The starting design is a nanobody that sits on a helix-turn-helix domain-containing protein from Streptococcus, using its framework as well as its three CDR loops.

Target sequence: MCKHKIIDSIKKFDRKLAIIGDILRSKRLELSLEKRSREFFLEDRISKGLLEESSISIETLKNIENGKTMPTLSTLKVLSVALEVDFHELIDKIYEYI

Starting nanobody: QVQLVESGGGLVQAGDSLRLSCAASGRTSRIILLGWFRQAPGKERERVASIWWSGGDTDYADSVKGRFTISRDNAKRTLYLQMNTLKPEDTAVYYCAALDYDSKDYWGQGTQVTVSS

Here is the predicted structure of the unmutated complex.
Amino acid sequence: MCKHKIIDSIKKFDRKLAIIGDILRSKRLELSLEKRSREFFLEDRISKGLLEESSISIETLKNIENGKTMPTLSTLKVLSVALEVDFHELIDKIYEYI
Amino acid sequence: QVQLVESGGGLVQAGDSLRLSCAASGRTSRIILLGWFRQAPGKERERVASIWWSGGDTDYADSVKGRFTISRDNAKRTLYLQMNTLKPEDTAVYYCAALDYDSKDYWGQGTQVTVSS
Repeated sequence: MCKHKIIDSIKKFDRKLAIIGDILRSKRLELSLEKRSREFFLEDRISKGLLEESSISIETLKNIENGKTMPTLSTLKVLSVALEVDFHELIDKIYEYI
Repeated sequence: QVQLVESGGGLVQAGDSLRLSCAASGRTSRIILLGWFRQAPGKERERVASIWWSGGDTDYADSVKGRFTISRDNAKRTLYLQMNTLKPEDTAVYYCAALDYDSKDYWGQGTQVTVSS
């Protein structure tokens, strides 16, 4: 009974999670901040009032961008502000992959 | 639309190193994720390593961590797999794969790697 294939579900790329992650990574990189790291992104957004401290960890962001986890709705709301994108437009872009 | 061609496979001894290459051609501008997969005789295909086009993050199967390194050369449109400290268990056909924004998976025809004890 392999209904939850945790160890090897990767006979091919997980398309949906990969595309969602890449959409979010691309929006972060499109900001063209002084540094392209996730660490700098989080620090920069906090300093500009676009992200509250401790609202999202670097590991959470990394896992989402790399297609390891599906972002929650609350995480997407936080990210839409930090990425400077309209939340509804972001949902529309990822809808096909949920 | 995207063609992938692997090379660099062969017969080697346990403990040896080998470098696989994957040349990408066609409409490569929409690729988001690249990877190496392998299939040993009688086993299902498994992911070995992957690398994101944007940002360059990598991921590895536990069985190859510390021994294999995935990399890419964007100018040459080439994906690499450096395989060090090879073991007989690494014997497989190795496939290059790509995923694009338009949700097609592209696969090469594979290159055989055989590691003798």

Residues are numbered sequentially along each chain, not by an antibody scheme. All structures and binding outcomes here come from computation, and none is a measurement.

The binder's framework, including F37, E44 and R47, holds the target's I10–F13 loop. CDR1 and CDR3 cover that loop's end and the following helix, around target F13, R15, I19 and D22. CDR2 reaches target R25, R38, N66 and K68. Each step makes one mutation in the template, the best design so far.

## Step 1: D57->T

What happens when CDR2 trades an aspartate for threonine?

Result: The mutation is computed to be highly unfavorable, and the template stays. D57 forms salt bridges with target R25 and R38 and hydrogen-bonds to target N66. Neutral threonine cannot balance two arginines, which probably explains why the variant has no reliable pose.

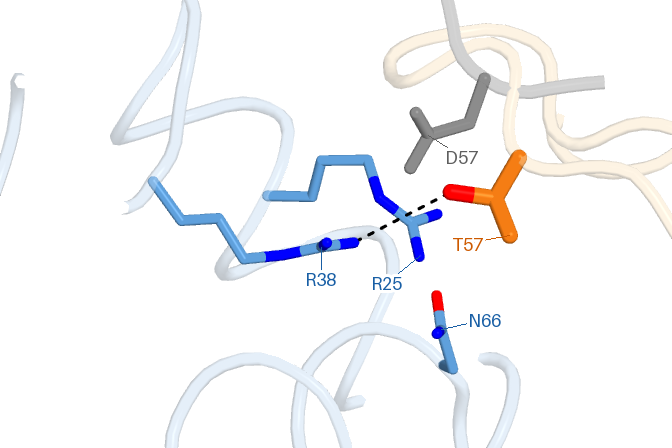
D57->T beside target R25, R38 and N66, with the old side chain gray, the new one orange and target residues blue. Each close-up shows one of several predicted models, with close polar atoms joined by dashes; some don't hold up in repeat predictions, and the text doesn't count them.

## Step 2: L34->R

How does arginine fare in place of this CDR1 leucine?

Result: The variant is expected to be a much weaker binder and is dropped. L34 only grazes target F13, and with arginine no dependable pose emerges. The charge may disturb the nanobody's own packing.

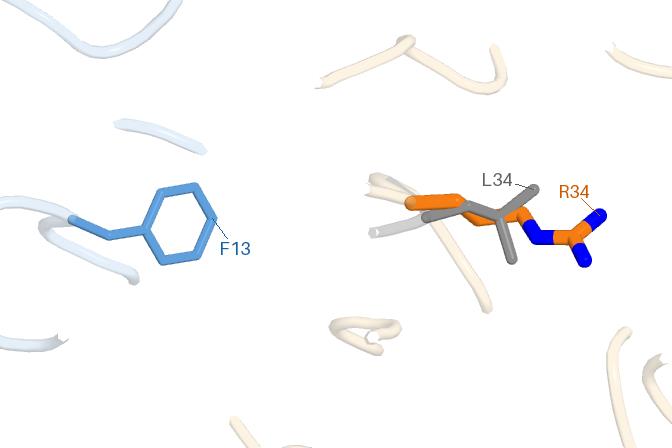
L34->R near target F13.

## Step 3: I32->V

Does removing one carbon from this CDR1 residue matter?

Result: Predicted binding is about the same, so I32 stays. Valine still rests against target I19 and D22, suggesting the extra carbon is dispensable. Elsewhere, binder Y101 gains a backbone hydrogen bond to target Y97, while binder L99 loses touch with target F13.

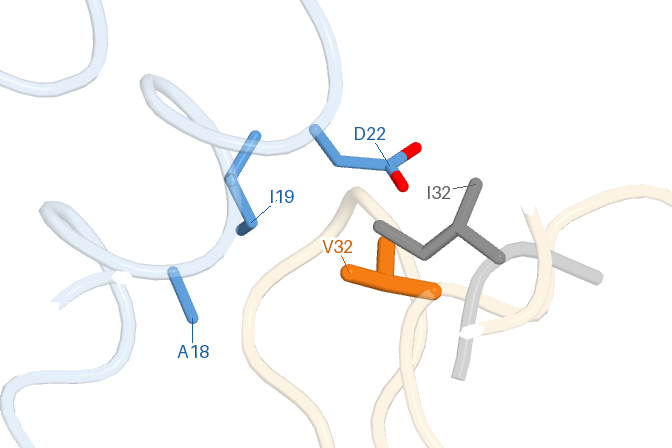
I32->V with target A18, I19 and D22.

## Step 4: D105->E

What follows from lengthening this CDR3 acid?

Result: A far weaker binder is expected, and D105 is retained. Aspartate forms a salt bridge with target R15, whereas the glutamate variant cannot be placed with confidence. Since the charge is unchanged, reach and geometry likely matter.

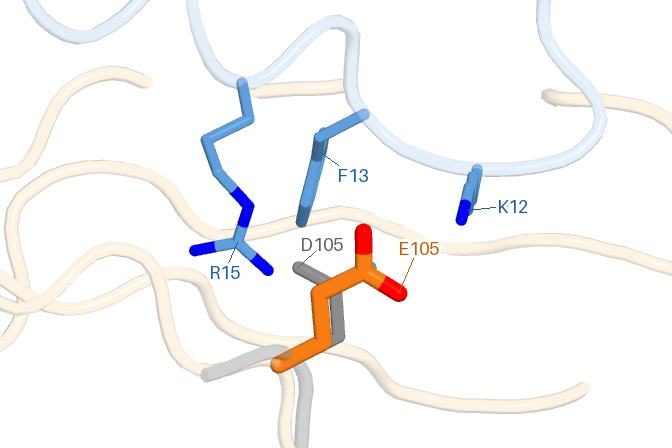
D105->E laid onto the earlier design's pose, with target K12, F13 and R15.

## Step 5: A98->H

What does a histidine ring do early in CDR3?

Result: The mutation is computed to be roughly neutral and is not kept. A98 brushes target F13, and histidine makes no lasting target contact. Binder D100 gains a backbone hydrogen bond to target R15, without evident benefit.

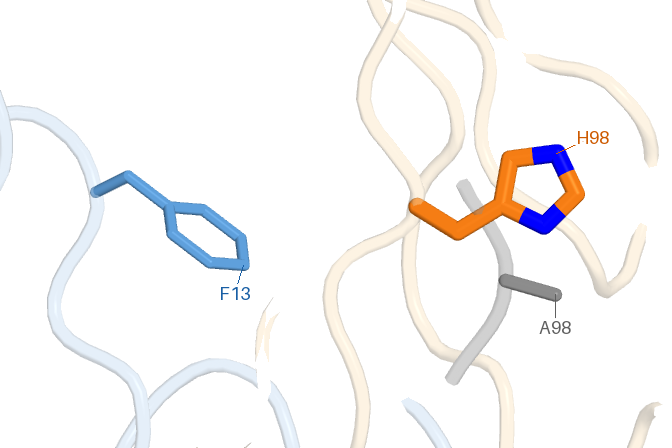
A98->H near target F13.

## Step 6: S54->T

How does an added methyl group in CDR2 affect the design?

Result: It is computed to be favorable, and T54 enters the template. Serine skims target D22, R25 and L29, while threonine settles against target R25. The methyl plausibly adds contact with the arginine's hydrocarbon stem.

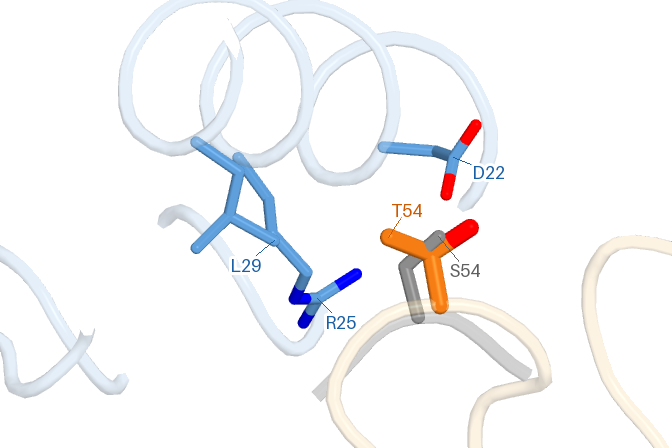
S54->T with target D22, R25 and L29.

## Step 7: L99->V

What if this CDR3 leucine becomes shorter?

Result: The variant is expected to be a weaker binder, so L99 remains. Leucine spans target F13 and R15, but valine reaches only F13, and binder A97 loses its own contact with that ring. Leucine's length appears to fill this space better.

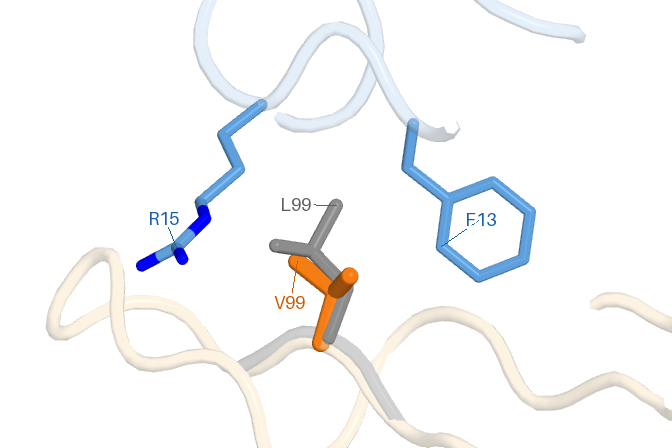
L99->V with target F13 and R15, the old binder laid onto the new pose.

## Step 8: L99->E

And what if the same position carries an acid?

Result: This is computed to be strongly unfavorable and is discarded. Leucine's contacts with target F13 and R15 give way to an uncertain pose. Despite the nearby arginine, the site seems to need nonpolar bulk, and burying a carboxylate is costly.

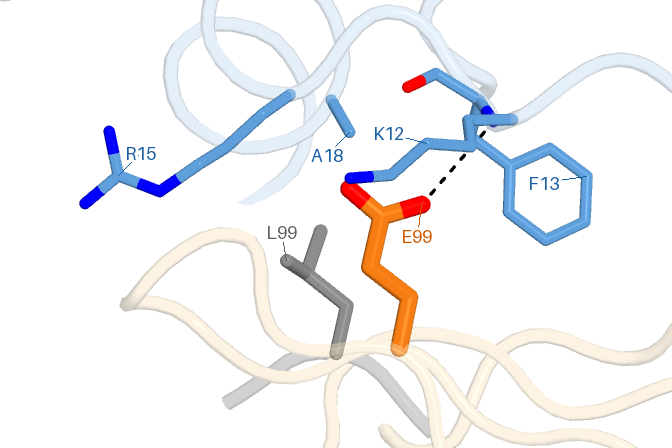
L99->E with target K12, F13, R15 and A18.

## Step 9: S103->A

What comes of removing this CDR3 hydroxyl?

Result: A weaker binder is expected, and the template is unchanged. Alanine lies against target R15, which serine only grazes in this template, and binder D105 regains its salt bridge to that arginine. However, the pose shifts and binder F37 loses target K11, K12 and F13, a loss that probably outweighs the gains.

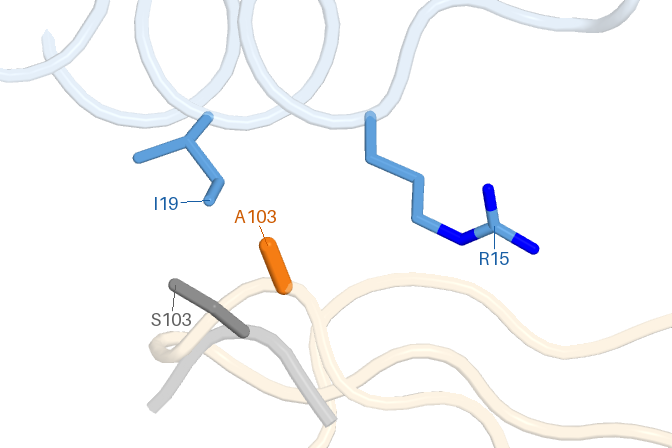
S103->A with target R15 and I19.

## Step 10: D102->S

How does the design respond to serine in place of this CDR3 aspartate?

Result: The variant is expected to be a stronger binder and becomes the template. D102 has no persistent target contact. Now binder S102 and K104 both make backbone hydrogen bonds to target R15, and binder D105 forms its salt bridge there. Serine may let the loop settle around the arginine.

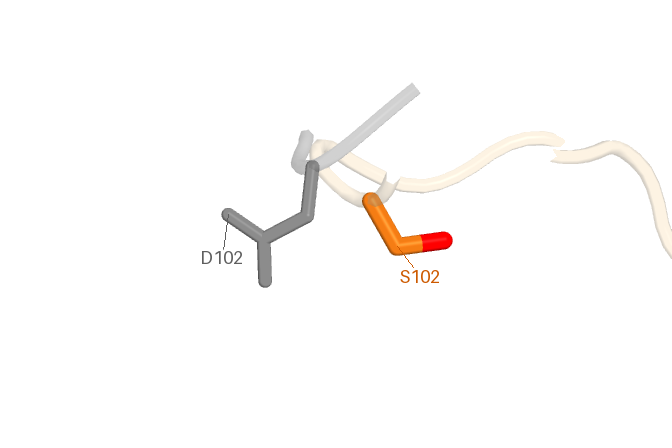
D102->S, with no target residue close enough to be drawn.

## Step 11: L33->Y

What does an aromatic ring do at this CDR1 position?

Result: The mutation is computed to be very unfavorable, so L33 stays. Leucine nestles against target F13, which tyrosine hardly reaches. The pose moves, binder F37 loses target K11 and K12, and binder E44 loses its packing with target K11. Tyrosine is probably too bulky here.

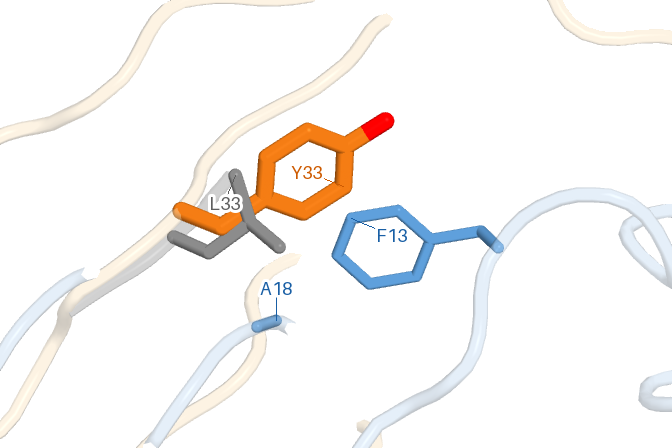
L33->Y with target F13 and A18.

## Step 12: T54->L

What happens when position 54 in CDR2 grows larger and nonpolar?

Result: Leucine is computed to be favorable and is carried forward. In the current template, threonine only skims target D22, R25, S26 and L29, whereas leucine lies against target S26. Together with step 6, this suggests that added nonpolar reach suits this helix face.

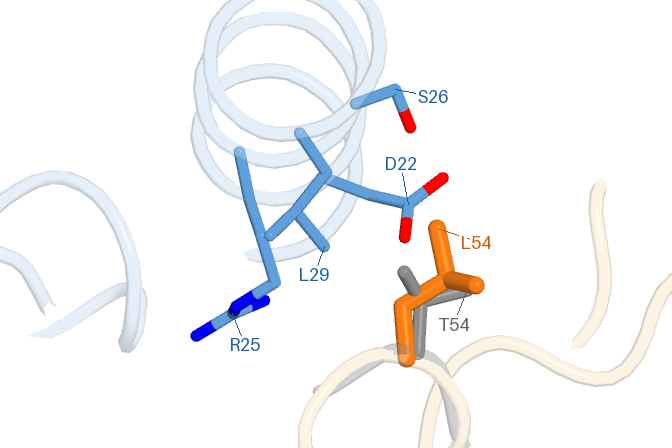
T54->L with target D22, R25, S26 and L29.

## Step 13: L34->M

How does methionine compare with leucine in this part of CDR1?

Result: Little change in binding is predicted, and L34 remains. Both residues just brush target F13. Given the arginine result, staying nonpolar seems to matter more than exact shape.

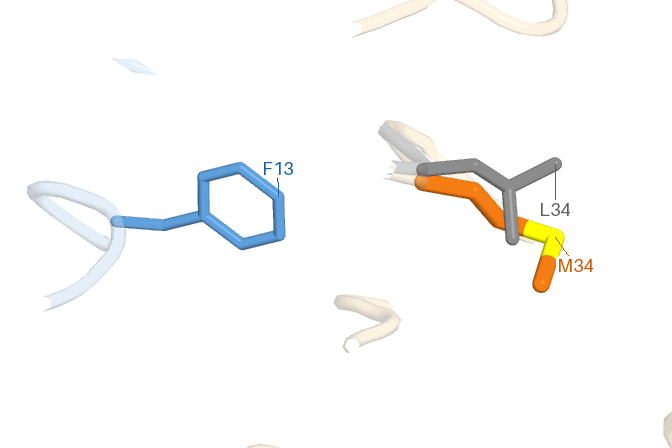
L34->M near target F13.

## Step 14: S103->P

What is the effect of proline in this stretch of CDR3?

Result: The variant is expected to bind about as well and is not adopted. Like serine, proline makes only glancing contact with target R15. The hydroxyl thus looks dispensable, and the contacts do not explain why alanine shifted the pose in the earlier template.

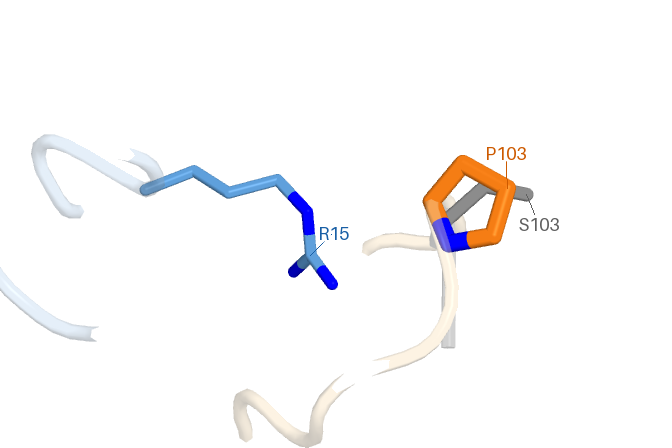
S103->P near target R15.

## Step 15: A98->S

Does adding a hydroxyl to this CDR3 alanine make a difference?

Result: The computed effect is about neutral, so A98 stays. Either residue only grazes target F13, though binder K104 loses its backbone hydrogen bond to target R15. As with histidine, this side chain seems to contribute little.

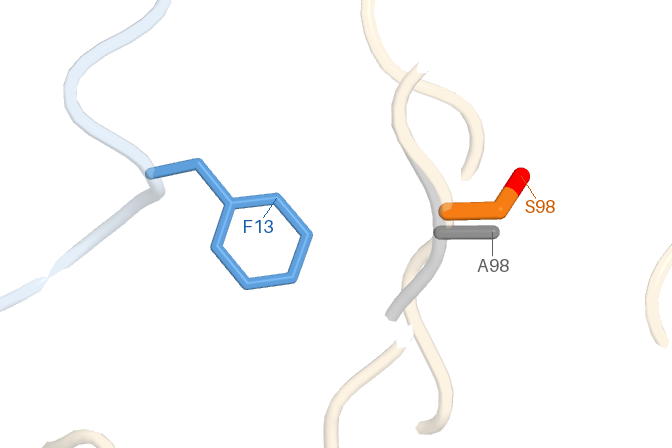
A98->S near target F13.

## Step 16: D105->E

How does this CDR3 mutation fare in the current template?

Result: It is again computed to be highly unfavorable and is rejected. Glutamate leans on target F13 and R15 but lacks aspartate's salt bridge. Binder D100 and K104 also lose their backbone hydrogen bonds to target R15, though binder I32 gains contact with target I19. The extra carbon apparently disrupts the network around the arginine.

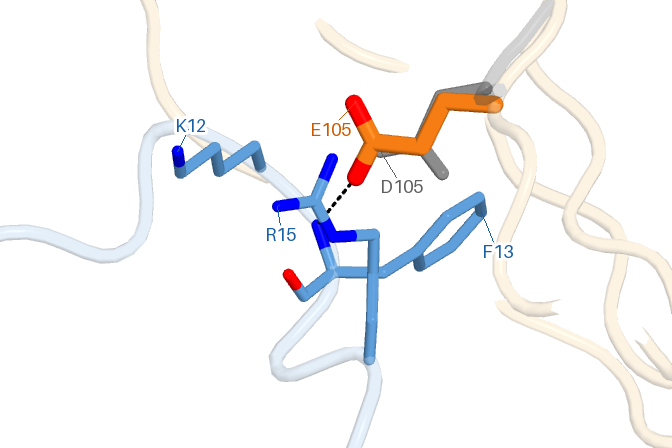
D105->E with target K12, F13 and R15.

## Step 17: W53->S

What follows when this CDR2 tryptophan shrinks to serine?

Result: A stronger binder is expected, and S53 joins the template. Neither residue touches the target consistently, so the effect is probably indirect. New contacts join binder I32 to target I19, binder F37 to target I10, and binder L54 to target L29. Removing the bulky ring may let the nanobody sit closer.

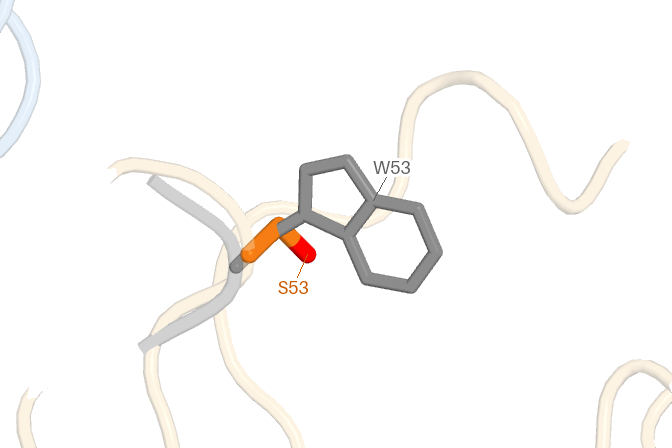
W53->S, with no target residue near enough to be drawn.

## What the predictions favor

The best design carries W53->S, S54->L and D102->S. It is expected to be a much stronger binder than the start, and its interface is modelled with confidence.

Final nanobody: QVQLVESGGGLVQAGDSLRLSCAASGRTSRIILLGWFRQAPGKERERVASIWSLGGDTDYADSVKGRFTISRDNAKRTLYLQMNTLKPEDTAVYYCAALDYSSKDYWGQGTQVTVSS

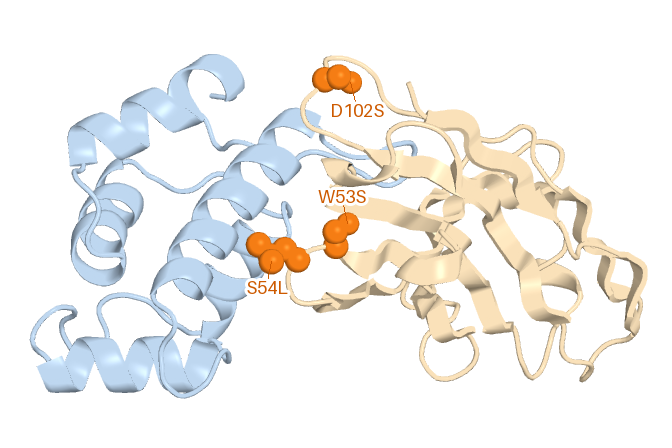
The whole final complex, with the target pale blue, the binder pale orange and the side chains that differ from the start as orange spheres.

The predictions favor aspartates facing the target's arginines. Binder D57 pairs with target R25 and R38, while binder D105 pairs with target R15, supported by backbone hydrogen bonds from binder D100, S102 and K104. Target F13 suits the leucines at binder positions 33 and 99, and the helix face at target R25, S26 and L29 suits leucine at binder position 54. Serine is preferred to the original residues at binder positions 53 and 102, while positions 32 and 98 tolerate the substitutions tried.

Binder F37, E44, R45, R47 and W107 grip the target's I10–F13 loop, with binder W52, D59 and Y101 adding contacts at target N66, K68 and D22, respectively. These positions are never mutated here, so their alternatives remain unknown.

In the binder, the predictions argue against removing the charge at 57, lengthening the acid at 105, shortening or charging 99, and placing tyrosine at 33, arginine at 34 or alanine at 103. They also disfavor pose shifts that loosen the framework's hold on the target loop.